The target is oligoribonuclease, an enzyme that degrades very short RNAs.

Target sequence: MEQFFLFGDLETGGLNGRLDNGMLGMEYYPIFELAFIVTDSELNQVGEALHIVVHQDDEHIARSHEWAIDVHTKSGLLAAVRASSVSLAQAEQMVLEHLKALGIPKHDRKAKTGVVFAGNSIMFDRSFIMCQMPELHEYMHYRQLDISALGLAARAWAPEVERNAIKAKQYQHEALADIRESIAKLKYYRDELFGCEISSLSIG

The starting design is a 75-residue minibinder: GRRLANAFVDLLADIYGRPREVATRIYRQIRDLLATDRDMGERVVRKYARAFAGDPDYSAQFQRYVNELLAEIDQ

Computed backbone of the complex, before any changes:
């Protein structure tokens, strides 16, 4: 079975840690936006990028942390959230149908199937999916690829590689741009840490 | 130090039109997060930087303050 990655980025009303009210952030805060790109094992995009703005009512928006209100108001995301006709349940089904249309089967431990969720600090996004989009959570492979973990390993064992990865960052204005930057960063770590040589036949 | 904290708070208050008390709480959350979970702190910082996209001077100033803050944390 060919390996597929699902690169993702969720915009939420706050972080996933424990709150003063005793709840966890991934249970309490709303999901506002989903962005996904599927890649093959060579990190080439497969199919179209998926970008969904999720409707939330004012009560759920009001749960949001102050920083999330600030940034999502300034960017226009909260206006789009209020205007959206797509519920979270509908958004979940759209992602599942997207994966099915690409021929990516549900996770099955015996068959070793399931798309691998990937990105920077991807545990954050996975925690929200686990709590609020459980069908998607169960559809994906139970493991995930956190590019931040590669960064930690590089910091310990190849610090120049990690330092140069930071310098390669480019500021972008869109959620899908963050995902494309994550893909590029994983390509960088693949090339620098795993020794992919340029295939140049030296048959003289 | 206190000079950086005041400058950072002033930037946040100015850009978002927030009372200084609110900007101070936001600054403290960013500082604490960068000190305890650097990767998640950078995700929050990137969201702020993206929100400044229409003003390159604010974006550059914000990034400079974040870099100075990281240097203080690493002391």
């Amino acid at each position: 079975m060919e390996q597929f990655f699902l690169f993702g980025d969720l915009e939420t009303g706050g972080l996933n840690g424990r709150l003063d009210n005793g709840m966890l952030g991934m249970e309490y805060y709303p999901i506002f936006e989903l962005a996904f790109i599927v890649t093959d094992s060579e990190l080439n995009q497969v199919g179209e990028a998926l970008h969904i703005v999720v409707h939330q009512d004012d009560e759920h928006i009001a749960r949001s942390h102050e920083w999330a209100i600030d940034v999502h108001t300034k960017s226009g995301l909260l206006a789009a959230v209020r205007a959206s006709s797509v519920s979270l349940a509908q958004a979940e089904q759209m992602v599942l149908e997207h994966l099915k249309a690409l021929g990516i089967p549900k996770h099955d431990r015996k068959a070793k199937t399931g798309v691998v969720f990937a990105g920077n600090s991807i545990m954050f996004d996975r925690s929200f999916i686990m709590c609020q989009m459980p069908e998607l959570h169960e559809y994906m492979h139970y493991r995930q690829l956190d590019i931040s973990a590669l960064g930690l390993a590089a910091r310990a064992w190849a610090p120049e590689v990690e330092r140069n990865a930071i310098k390669a960052k480019q500021y972008q204005h869109e959620a899908l741009a963050d995902i494309r930057e994550s893909i590029a960063k994983l390509k960088y770590y693949r090339d620098e840490l795993f020794g992919c040589e340029i295939s140049s036949l030296s048959i003289g | 130090g206190r000079r950086l904290a005041n400058a950072f708070v002033d930037l946040l208050a100015d850009i978002y039109g927030r009372p200084r008390e609110v900007a101070t709480r936001i600054y403290r959350q960013i500082r604490d997060l960068l000190a305890t979970d650097r990767d998640m702190g950078e995700r929050v910082v990137r969201k702020y930087a993206r929100a400044f996209a229409g003003d390159p001077d604010y974006s550059a100033q914000f990034q400079r303050y974040v870099n100075e803050l990281l240097a203080e944390i690493d002391q």

All structures here are computed, and each outcome is a prediction of how binding changes rather than a measurement.

The binder sits on the target mainly through helix 3, whose R43, R46, K47 and R50 form salt bridges with an acidic cluster: target D9, E11, D125, D178 and E181. Binder Y16, V44 and Y48 lie against the target helix bearing W67, D70, V71 and K74, while binder R18 and R25 pair with acids on that helix. Each step mutates the running best, initially this design.

## Step 1: R18→W, Q29→I, K47→F

Together, these mutations are predicted to impair binding severely. In the starting binder, loop residue R18 pairs with target D70, Q29 in helix 2 hydrogen-bonds to target H65, and K47 pairs with target E11. The variant cannot be placed reliably on the target. Trading three polar contacts for hydrophobic side chains is a plausible cause, though their shares cannot be separated. None is kept.

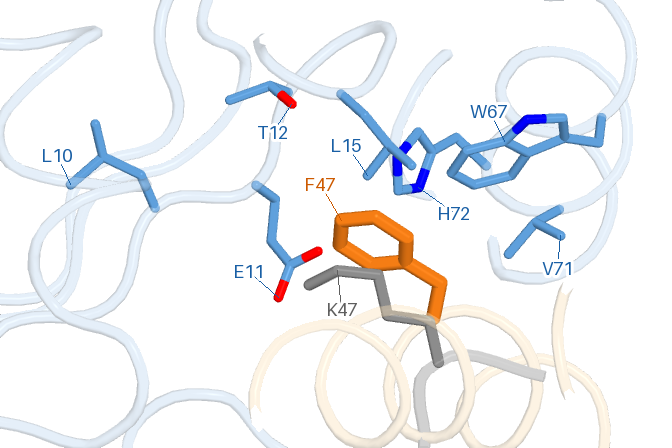
Binder K47→F near target E11, W67, V71 and H72, with the old side chain in gray, the new one in orange and target residues in blue. Here and below, any dashes link polar atoms that lie close in one sampled model; the description keeps to bonds found in a majority of the models.

## Step 2: M40→F, R50→F, A53→H

This helix 3 set impairs predicted binding and is dropped. Originally, binder M40 rests on target F124, binder R50 and A53 both touch target H173, and R50 also bridges to target E11 and D178. Phenylalanine cannot supply those salt bridges, which may explain the loss, but the new arrangement is too uncertain to show its contacts.

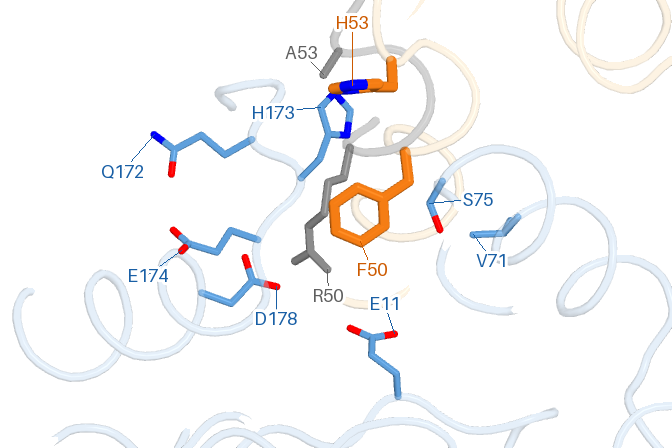
Binder R50→F and A53→H beside target E11, H173 and D178.

## Step 3: Y16→F

Predicted binding is essentially unchanged. Either ring at this helix 1 position lies against target D70, V71 and K74, so the tyrosine hydroxyl appears dispensable. The running best retains Y16.

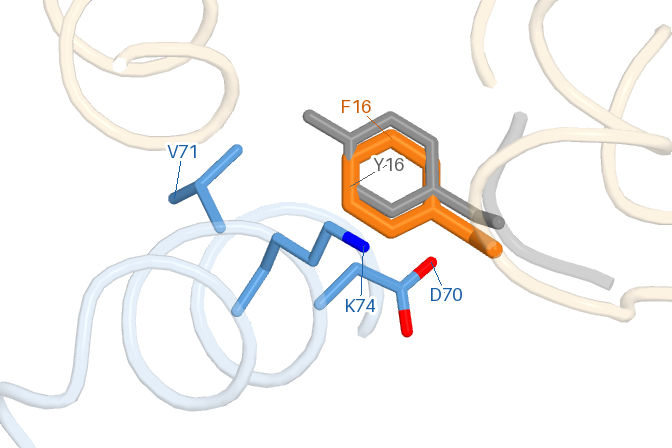
Binder Y16→F with target D70, V71 and K74.

## Step 4: R18→Y, R50→H, A53→N

The combination is predicted to impair binding greatly, and it is discarded. It removes the binder arginines that pair with target D70, E11 and D178, and puts a larger, polar side chain where alanine meets target H173. No dependable bound structure emerges. Lost charge pairing is a reasonable suspect, since tyrosine and histidine are mostly neutral.

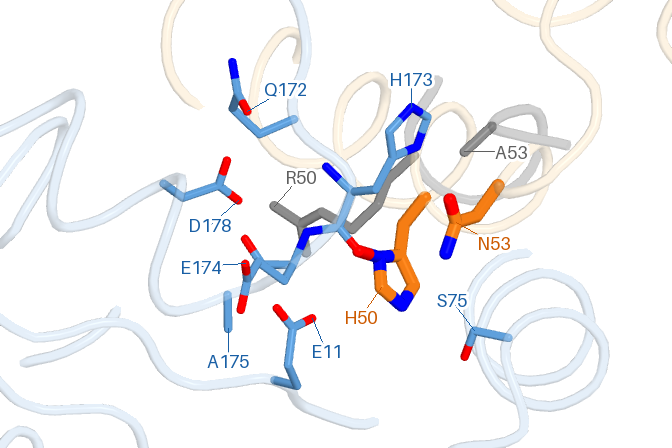
Binder R50→H and A53→N near target E11, H173 and D178.

## Step 5: I26→V

This mutation makes little difference to predicted binding. Both side chains, on helix 2, only graze target E66, W67 and D70, so there seems little to lose by removing a methyl group. Binder Y16 slips off target V71 without evident cost. I26 stays.

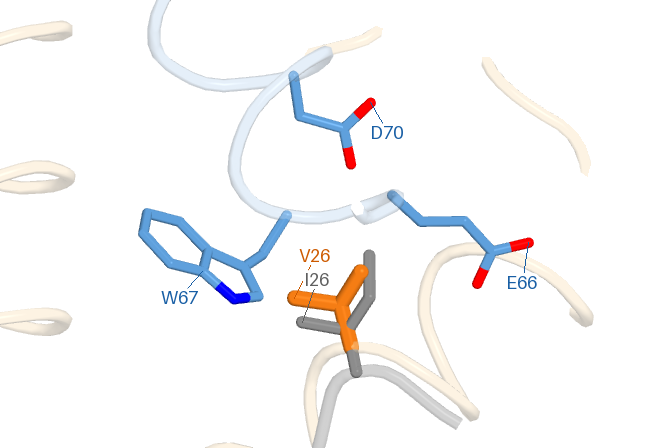
Binder I26→V beside target E66, W67 and D70.

## Step 6: R50→I, A51→F, A53→Q

These three mutations are expected to impair binding and are not carried forward. Binder R50 gives up its charge, while the alanines against target K74 and H173 become much bulkier. Missing salt bridges or crowding along helix 3 could be responsible, but without a trustworthy model of the complex the question stays open.

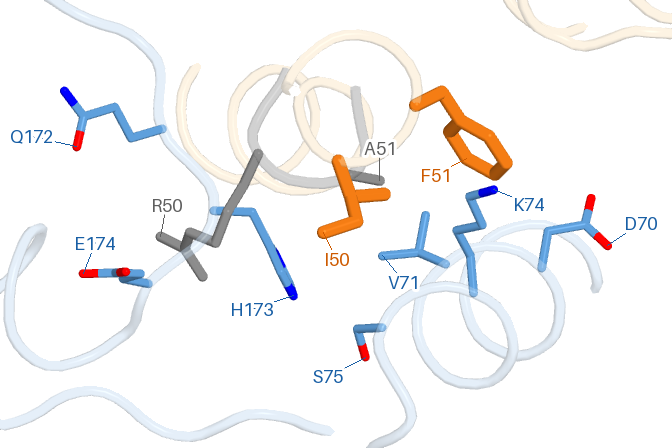
Binder R50→I and A51→F near target V71, K74 and H173.

## Step 7: Y48→F

Computed binding holds about level. The helix 3 ring covers target W67 and V71 with or without its hydroxyl, suggesting that nonpolar contact is what counts here. Binder R43 also gains a hydrogen bond to the backbone of target S121. The starting design remains the running best.

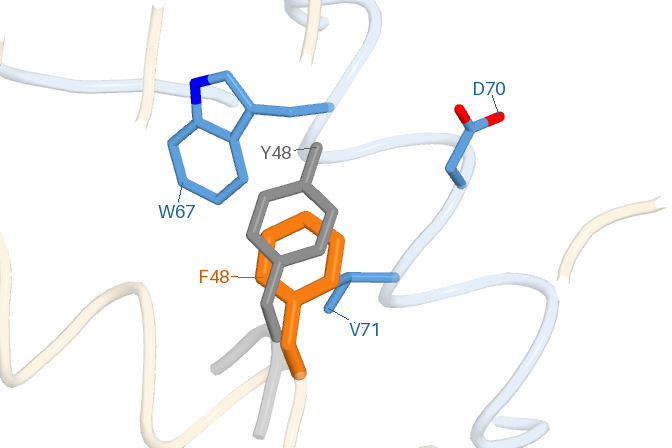
Binder Y48→F with target W67, D70 and V71.

## Step 8: Y16→L

Leucine leaves predicted binding about where it is, and is not adopted. It merely brushes target D70, whereas tyrosine lies across D70, V71 and K74. The contacts do not explain why this loss of packing is tolerated.

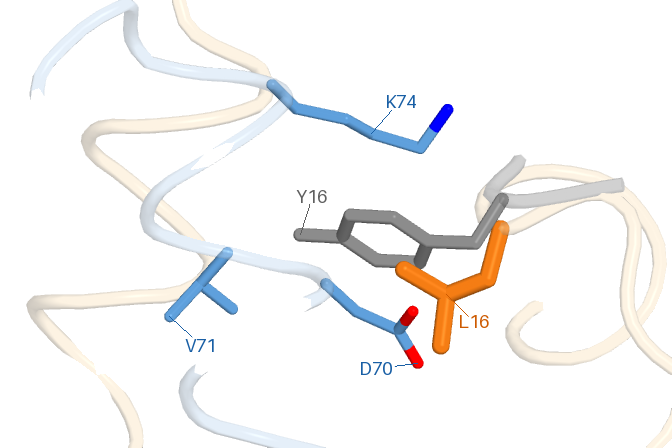
Binder Y16→L beside target D70, V71 and K74.

## Step 9: L33→F

The mutation is predicted to impair binding, so leucine stays. Binder L33, in helix 2, nestles against L15 in a target loop. With phenylalanine, the binder's placement becomes uncertain. Both side chains are hydrophobic, so size or shape is the likelier problem.

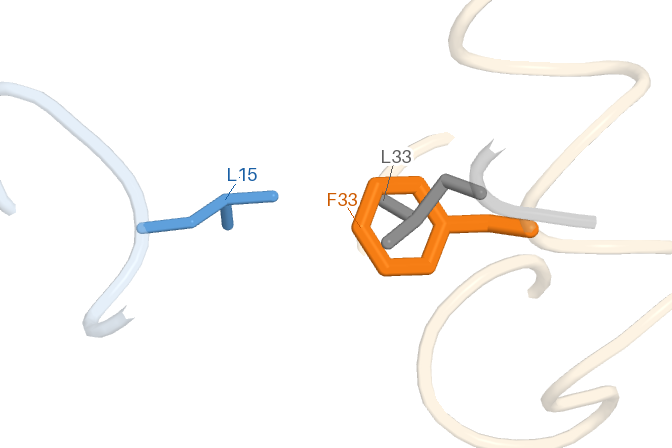
Binder L33→F next to target L15.

## Step 10: R18→M

On its own, this mutation sharply impairs predicted binding and is rejected. Binder R18 both leans on target D70 and forms a salt bridge with it. Methionine is long and flexible too, but uncharged, and the variant finds no convincing position on the target. The charge therefore seems important, and its loss may also contribute in steps 1 and 4.

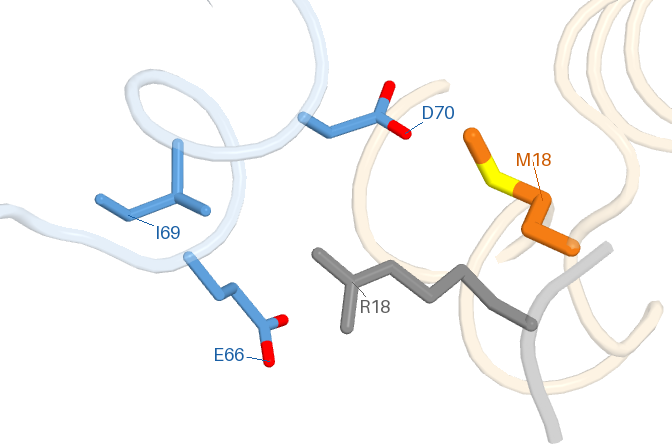
Binder R18→M near target E66, I69 and D70.

## Step 11: Y16→F, K47→Q, Y48→F

This set is predicted to improve binding greatly, and all three mutations enter the running best. Both phenylalanines preserve the packing of the tyrosines they replace. Binder K47 has a salt bridge to target E11 and touches W67 and V71. Q47 stays on target W67 and now lies against H72, with a hydrogen bond to it.

Elsewhere, binder D39 gains contact with target S121, and binder R50 packs against target E11. Binder R43 shifts its hydrogen bond from the backbone of target N120 to that of S121.

Each phenylalanine is neutral alone, which points toward Q47, although it is not tested separately and the mutations may cooperate. A neutral amide may suit this partly nonpolar site better than lysine, whose charge is costly to shield from water.

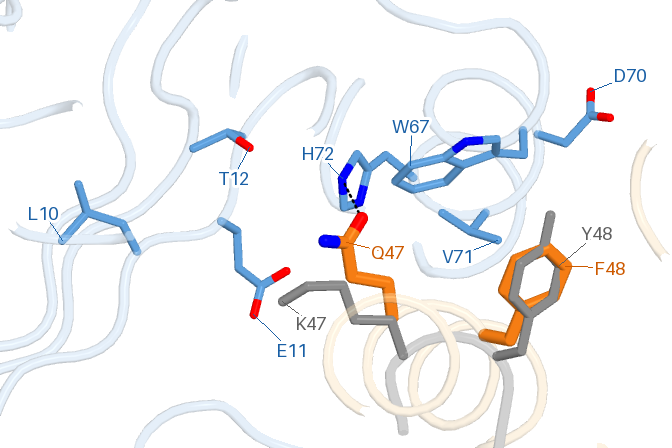
Binder K47→Q and Y48→F with target E11, W67, V71 and H72.

## Step 12: I15→F

Predicted binding improves, and F15 joins the running best. Like isoleucine, this helix 1 residue rests on target K74, and it adds a backbone hydrogen bond with that lysine. The broad ring may seat better along the lysine's hydrocarbon stem. Helix 3 adjusts too: binder E42 meets target Y171, while binder A49 loses a backbone hydrogen bond with target H173 and binder A51 leaves target K74.

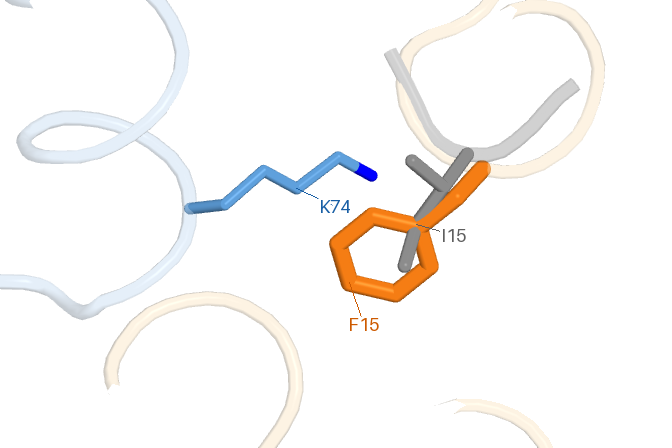
Binder I15→F next to target K74.

## Step 13: R43→I

Isoleucine here is predicted to impair binding, so R43 is retained. From helix 3, the arginine bridges target D9 and D125, hydrogen-bonds to the S121 backbone and touches F124. Isoleucine keeps target F124 and adds target L15, and binder A49 regains its bond with target H173. These gains apparently cannot make up for leaving two aspartates without their partner.

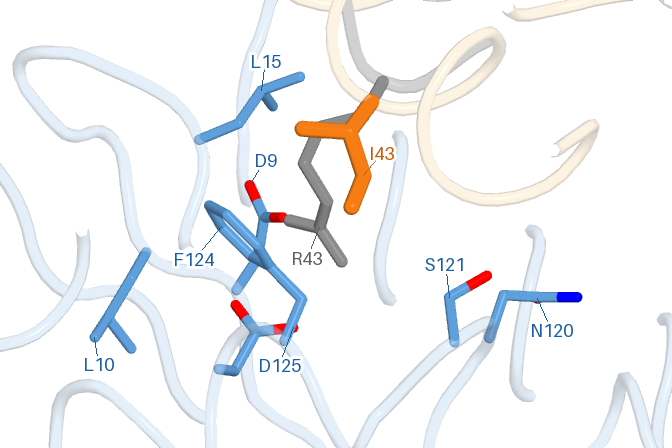
Binder R43→I among target D9, L15, S121, F124 and D125.

## Step 14: F48→L, A53→T, S59→A

Modelled binding is heavily impaired, and the running best is unchanged. Binder F48 covers target W67 and V71, but leucine reaches only V71. Threonine hardly meets target H173, where alanine sits snugly. Binder position 59, in helix 4, has no consistent target contact in either form. Binder Q47 also switches its hydrogen bond from target H72 to E11. Lost aromatic packing on W67 is a plausible contributor, but no single mutation can be blamed.

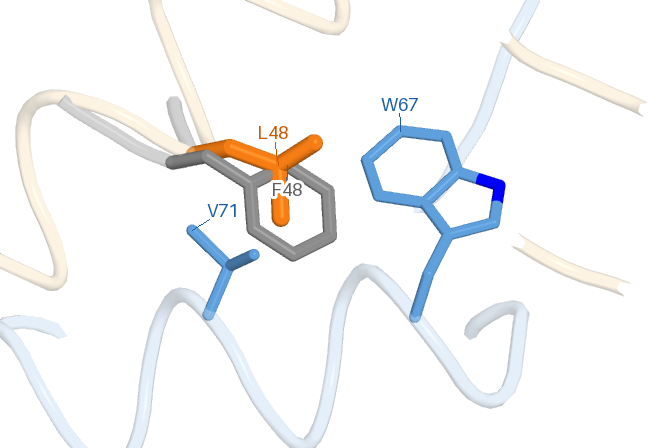
Binder F48→L with target W67 and V71.

## Step 15: I26→H

Histidine is predicted to improve binding and is carried forward. In the running best, I26 only skims target D70. H26 hydrogen-bonds to that aspartate and lies against target E66 and W67. Binder Q29 also settles on target W67, while binder E42 loses a hydrogen bond to target Y171. A polar ring seems to suit this acidic and aromatic patch, which neither isoleucine nor valine engages closely.

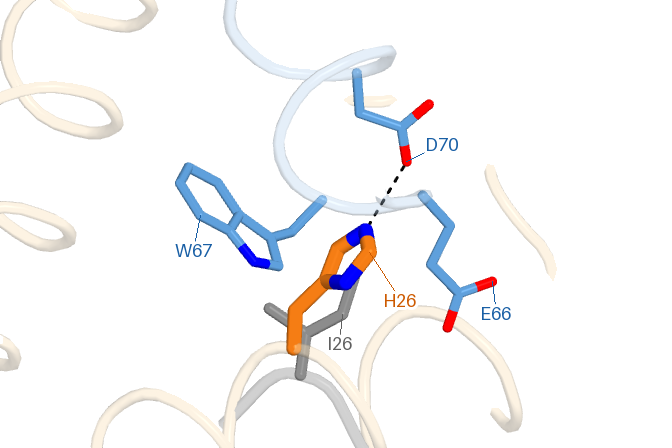
Binder I26→H beside target E66, W67 and D70.

## The resulting design

The best design overall comes from step 15: GRRLANAFVDLLADFFGRPREVATRHYRQIRDLLATDRDMGERVVRQFARAFAGDPDYSAQFQRYVNELLAEIDQ

It carries I15→F, Y16→F, I26→H, K47→Q and Y48→F. Its interface is modelled with confidence, and it is predicted to bind far better than the starting design.

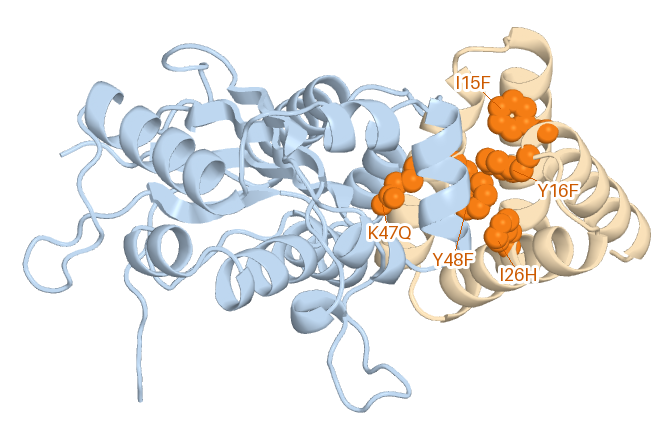
The whole final complex, with the target in pale blue, the binder in pale orange and side chains that differ from the start as orange spheres.

## What the target wants

The predictions favor positive charge facing the target's acids. The clearest cases are binder R18 at target D70 and binder R43 at target D9 and D125. Binder R50, which ends up paired with target E11 and E33, probably belongs with them, although it is only mutated in combinations.

Along the target helix from E66 to K74, the predictions favor rings and neutral hydrogen bonding. That means binder F15 on target K74, binder H26 at target D70 and, on less direct evidence, binder Q47 at target H72 and an aromatic residue 48 on target W67. Binder position 16 is permissive, accepting tyrosine, phenylalanine or leucine.

They argue against hydrophobic replacements for R18 and R43, and against enlarging binder L33 to phenylalanine. More tentatively, they disfavor removing the charge at binder position 50, losing the ring at 48, or replacing the small A53 beside target H173.